# Designing a minibinder for a Mesorhizobium protein

The target is an aminopeptidase P family N-terminal domain-containing protein from an unclassified Mesorhizobium.

Target sequence: MANTQSSLAPGLPFSEAEYNRRWQAVLDRFQEFGVDAVISTFSRNHQYLTGHAASGSYARPYYLIIAPHVPRTNIVRLFDEWNVRTKSIPLKINTYHQFTEAGKVCAEVMRSLGLDRGRVGMELDLFGMTARDAMEL

Starting minibinder: MEIIIFLPDDASEEEQDQQADLAKDFIKNLDIPVTDFEIRGESGKPDPERSRRVRDRLRRLLS

Co-folded model of the target and the binder:
């Protein structure tokens, strides 16, 4: 196995195993949710699942895609790419330049992952409640 | 594509309106045809009265 050393970003508060457990807990509830994928736009859930929340700018959409059998994938503004890459768990990062392009890029990514058909959940309170339960927020 | 929005069973009218506004922003930014959307309670079961409020607001915002 040719392997460049991979590691979690410095300063992440939890182990890789803990983030894997959090992702699996969300995925395990998809049947209950009645969805094929979830797209999260809430920074609190981004923090819980990836260790990093892009905060402070309403004009910078950040979409986190959660679905069975797909890589952990996001869509972020190019200006935020370095912070996401250096402060998050490993993610397949997709970027847009202007916020008006964010939906188009998200759609292209969803099509490439086979998620443009079916039922997609959006910022579910049950999903956010799971995050709060684990972190006692 | 269909979008599912789940409301907490105890969501206030203000929280319901906020959820509709967020859903509207997401749908308007997304470049995938959205053929329908559903509003459900935490149990996954329909709540017709609360769903009507959120659905009507969302449709108005998207029109």

All structures and binding effects described here come from computation, and none has been measured.

## The first helix and the loop after it

Does the swap L22K make this a better binder? No, it is predicted to be about the same. In the binder's first helix, L22 only grazes target M122, whereas K22 rests against target D125 and forms a salt bridge with it. Binder P8 loses its own contact with D125, which may offset the gain. The starting design stays.

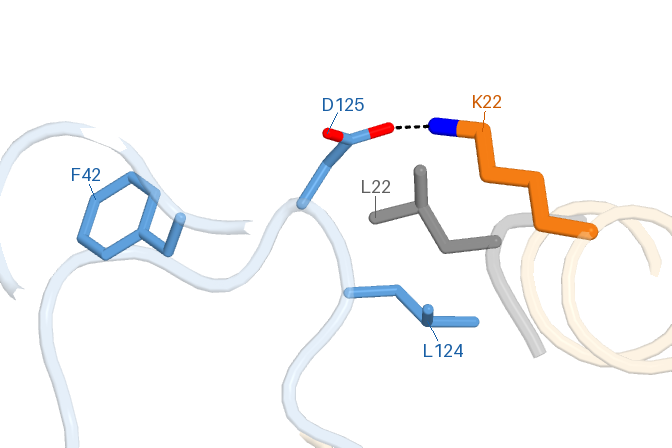
L22K, with the old side chain in gray, the new one in orange, and target F42, L124 and D125 in blue. Here and below, any dashes link polar atoms that lie close in one sampled model; some don't hold up in repeat predictions, and the text doesn't count them.

Is I32G expected to increase affinity for the target? No, a decrease is expected. Binder I32 reaches from a loop to target A107, M110 and D116. Glycine has no side chain to fill that space, and the binder shifts, gaining contacts along its first strand while losing others, including that of its L30 with target C106. The isoleucine probably anchors the loop, and it is retained.

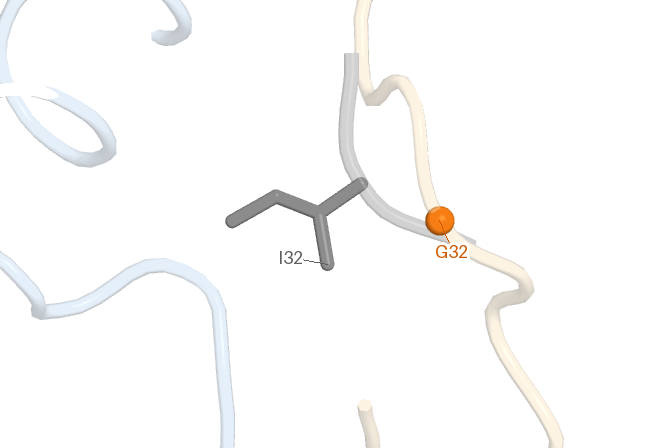
I32G, with the old binder laid onto the new pose and no target residue near enough to draw.

## The first strand and the loops

Do I4V and S51A together hurt binding? No, they are predicted to help. In the binder's first strand, V4 keeps the backbone hydrogen bonds to target V120 and M122 and the contact with V35, but no longer leans on target R119. Position 51, in the binder's second helix, has no lasting contact before or after. Binder R40 also gains contacts with target E32 and F33. Neither swap can be credited alone, and both enter the best design so far.

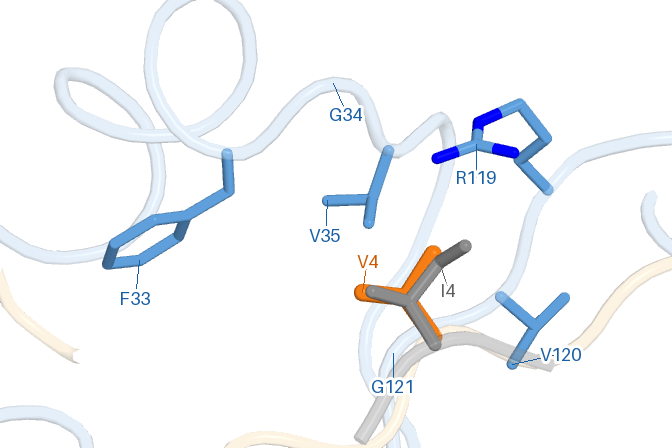
I4V beside target V35, R119 and V120.

How do F6I and D10W change binding? They leave predicted binding about as it is. Binder I6 preserves the phenylalanine's contact with target F33 and its backbone hydrogen bond to M122. In the following loop, W10 trades a salt bridge with target R132 for packing against R132 and D125. The new packing may compensate for the lost charge pair. Neither swap is kept.

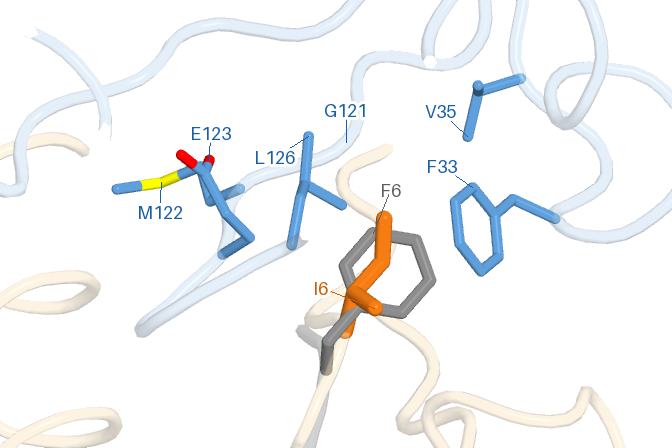
F6I beside target F33, V35, G121 and M122.

Does D31Y make this a better binder? No, the prediction is a worse one. The binder's loop keeps its backbone hydrogen bond to target R111, and the tyrosine adds contact with target K104, while binder R40 loses its hold on target E32 and F33. A negative aspartate may suit the positive K104 and R111 better than a neutral ring does, so D31 stays.

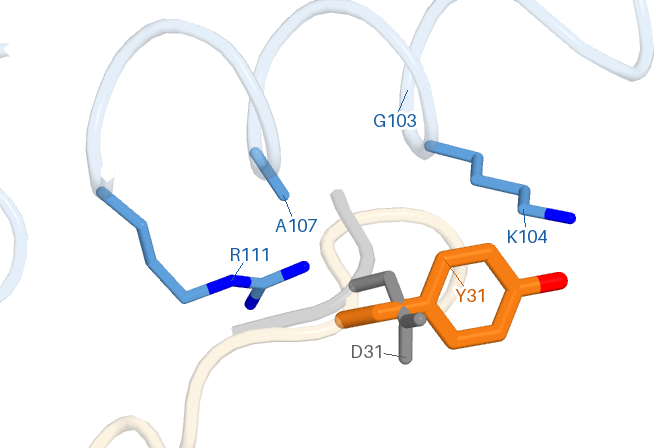
D31Y beside target K104, A107 and R111.

## The two strands and the first helix

Are Q18R and R40K expected to increase affinity? No, essentially no change is expected. Binder position 18 exchanges a faint contact with target M135 for a faint one with F42. On the binder's second strand, K40 keeps a hydrogen bond to the backbone of target F33, but loses the packing there and the bond to E32, and lies near the similarly charged target R119. These losses seem to cost little in this combination, which is set aside.

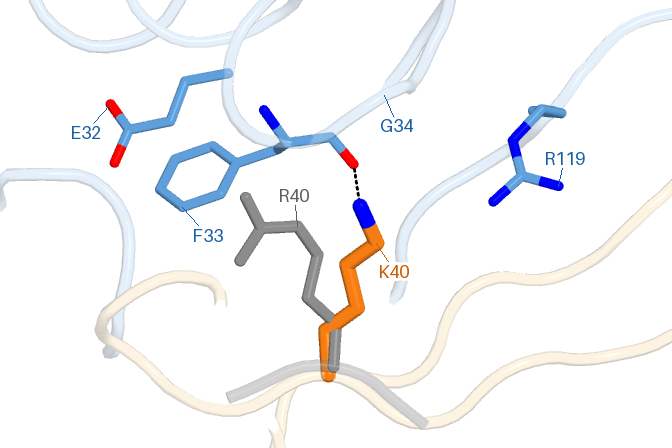
R40K beside target E32, F33 and R119.

Does G41M hurt binding? No, it improves the modelled binding. Neither residue at this second-strand position holds a lasting contact with the target, and binder R40 even loses contacts with target E32 and F33, so the interface does not explain the gain. One possibility is that methionine steadies the strand better than flexible glycine. G41M joins the best design so far.

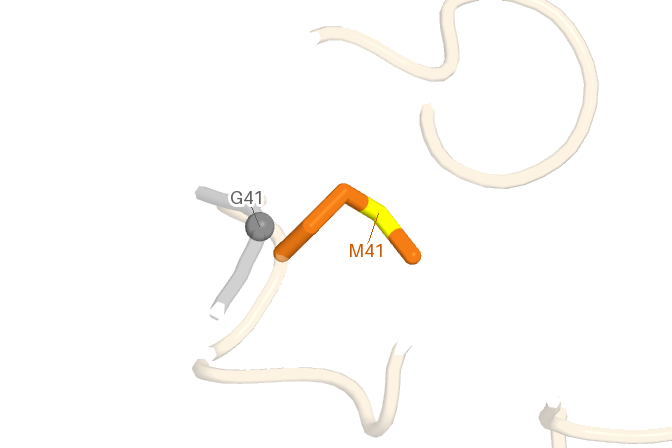
G41M, with no target residue near enough to draw.

What do F6Y and P8V do to binding? They erode it in the prediction. Binder Y6 retains the backbone hydrogen bond to target M122 but loses the ring's contacts with F33 and G121. Binder V8 reaches target L126, where the proline had no stable partner. The added hydroxyl may fit poorly in a nonpolar site, or the loop may miss proline's rigidity. Both swaps are dropped.

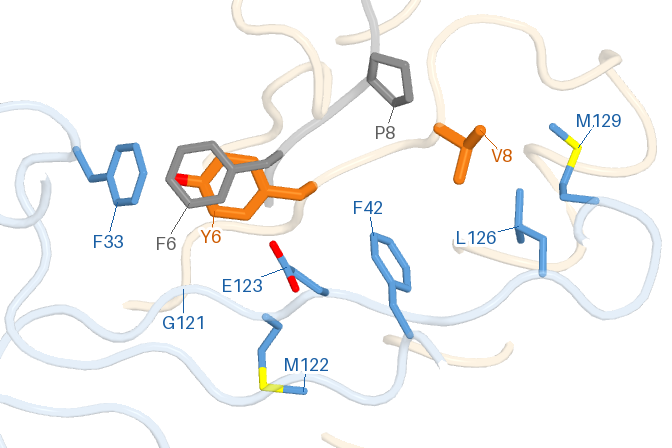
F6Y and P8V beside target F33, G121, M122 and L126.

## Along the face of the first helix

Do Q19A and L30V make this a better binder? Yes, they are predicted to. Binder A19 settles against target L124, which the glutamine did not engage. In the loop, V30 keeps the leucine's contacts with target C106 and A107 and exchanges M110 for Y63. Meanwhile, binder F26 picks up target M110, and binder Q18 picks up target F42. Smaller side chains may let the helix sit closer, though their separate effects are unknown. Both are carried forward.

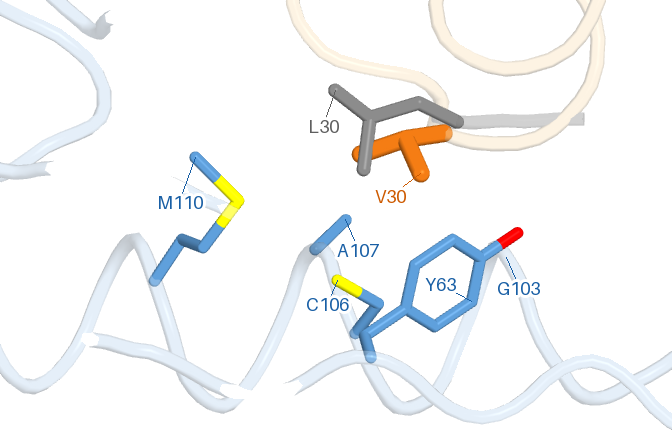
L30V beside target Y63, C106, A107 and M110.

Is N29Q expected to raise affinity? No, it is expected to stay about level. At the end of the binder's first helix, N29 only brushes target Y63, G103 and K104, while the longer glutamine forms a hydrogen bond with Y63. Such a bond may gain little because it replaces bonds to water. N29 remains.

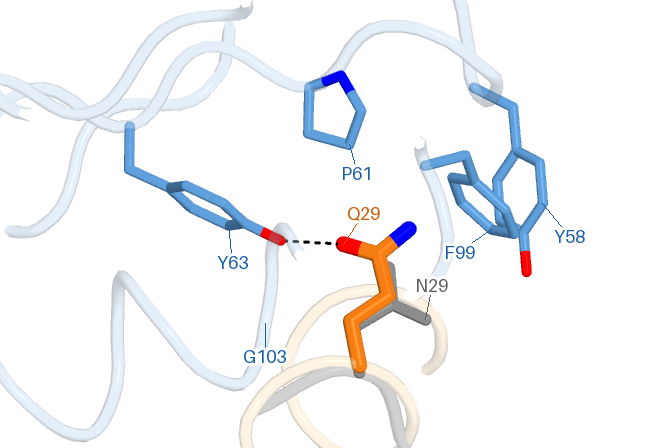
N29Q beside target Y58, Y63 and G103.

Does Q18L hurt binding? No, computed binding improves. Binder Q18 already lies against target F42 and L124, and leucine keeps both while adding L137. All three are hydrophobic, so a nonpolar side chain probably suits this patch better than an amide that must shed water to enter it. Q18L becomes part of the best design so far.

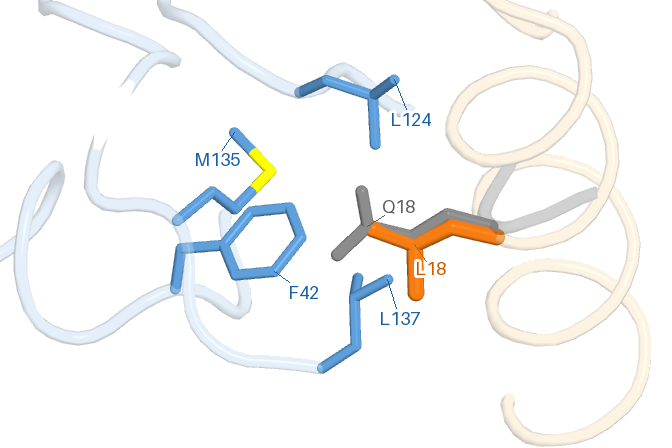
Q18L beside target F42, L124, M135 and L137.

How does E15Y change binding? It is predicted to weaken it. Binder E15 lies along target R132 and forms a salt bridge with it, whereas tyrosine merely skims target F42. Binder P8 also loses contact with target L124 and R132. The missing charge pair is a likely cause, and E15 is kept.

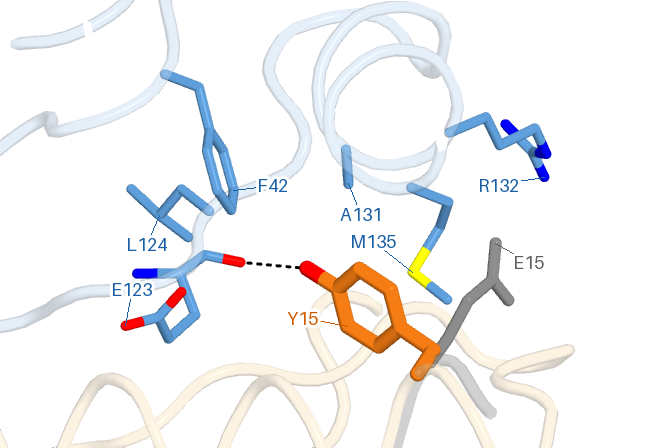
E15Y beside target F42, L124 and R132.

## Across the strands, loops and helix

Do M41R and E42A make this a better binder? No, a far worse one is predicted. Binder M41 has only a glancing contact with target F33, and arginine finds no stable partner. Binder E42 lies against target F127 and makes a backbone hydrogen bond to R29. Alanine loses both interactions, although it removes a negative charge near target D125. Contacts also fade at binder M1, E15 and L18, suggesting a wider disturbance that cannot be assigned to either swap. Both are discarded.

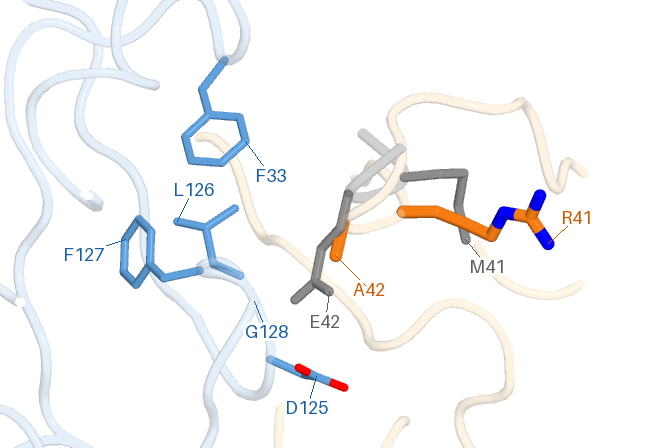
M41R and E42A beside target F33, D125 and F127.

Are E2M and E15L expected to increase affinity? No, a large decrease is expected. Binder M2 keeps the backbone hydrogen bonds to target G118 and V120 and still touches R119, but cannot form a salt bridge with it. Binder L15 meets target L124 and gives up the bridge to R132. Losing both charge pairs plausibly explains the drop, and the glutamates stay.

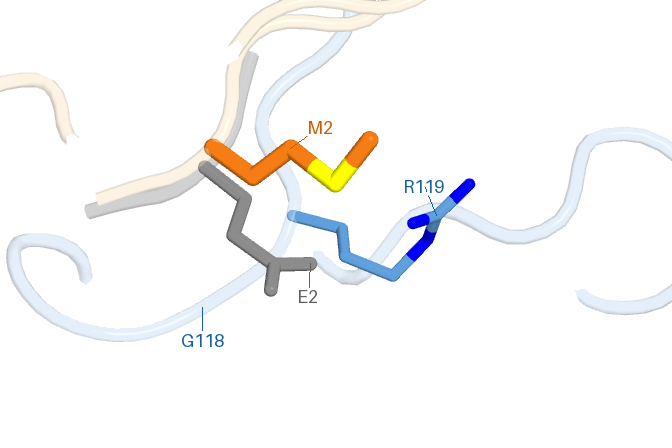
E2M beside target G118 and R119.

Do L18K and A19N hurt binding? Yes, they are predicted to hurt it. Binder K18 loses the leucine's contacts with target F42, L124 and L137, and binder N19 scarcely reaches L124. Charged and polar groups appear ill suited to this hydrophobic patch, consistent with the earlier gain from Q18L. Neither swap is adopted.

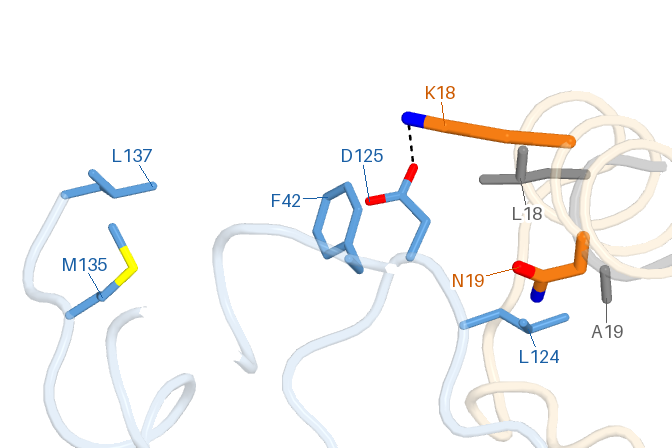
L18K and A19N beside target F42, L124 and L137.

What do E2I and V30A do to binding? They sharply erode it in the prediction. Binder I2 keeps the backbone hydrogen bonds but loses both the packing and the salt bridge with target R119. Binder A30 only grazes target G103 and A107, where valine sat against C106 and A107. Either loss could matter, and the pair is rejected.

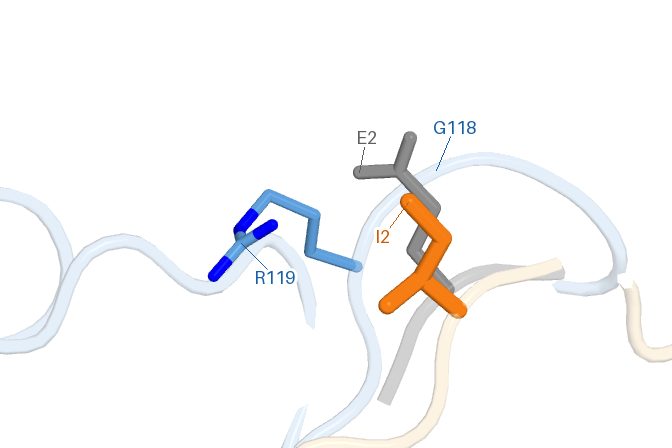
E2I beside target G118 and R119.

## The whole interface

The best design overall carries I4V, Q18L, Q19A, L30V, G41M and S51A. It is predicted to bind far better than the starting design, and its interface is modelled with confidence.

Final sequence: MEIVIFLPDDASEEEQDLAADLAKDFIKNVDIPVTDFEIRMESGKPDPERARRVRDRLRRLLS

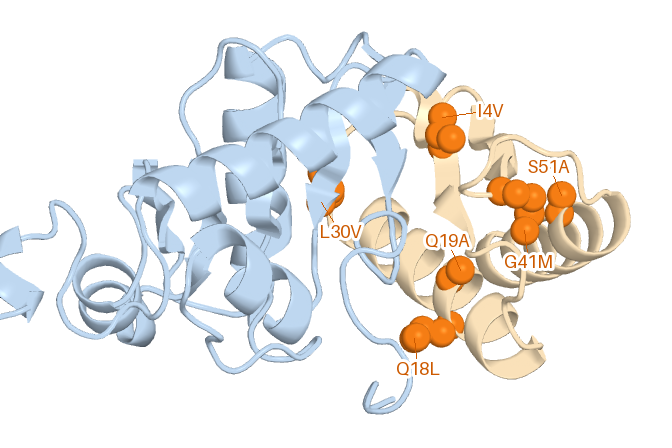
The final complex, with the target in pale blue, the binder in pale orange, and side chains that differ from the start as orange spheres.

The predictions favor a binder whose first strand pairs with the target's backbone at D116, G118, V120 and M122, with binder V4 and F6 covering the area around target F33 and V35. On the first helix, they favor leucine at 18 for target F42, L124 and L137, with a small A19 beside it. Binder F26, never swapped, contacts target I39, Y63, M110 and M122, while binder V30 and I32 supply nonpolar bulk around target A107. Methionine is preferred to glycine at binder position 41, for reasons the contacts do not reveal.

Around this core, the predictions favor keeping acidic side chains: binder E15 for target R132, and binder D31 near target K104 and R111. The same appears true of binder E2, which pairs with target R119, and binder E42, which rests on target F127, though that evidence comes only from paired swaps.

They disfavor glycine at binder position 32 and tyrosine at 15 or 31, as well as the combinations of K18 with N19 and Y6 with V8. Adding a salt bridge at 22 or a hydrogen bond at 29 brings no predicted gain by itself.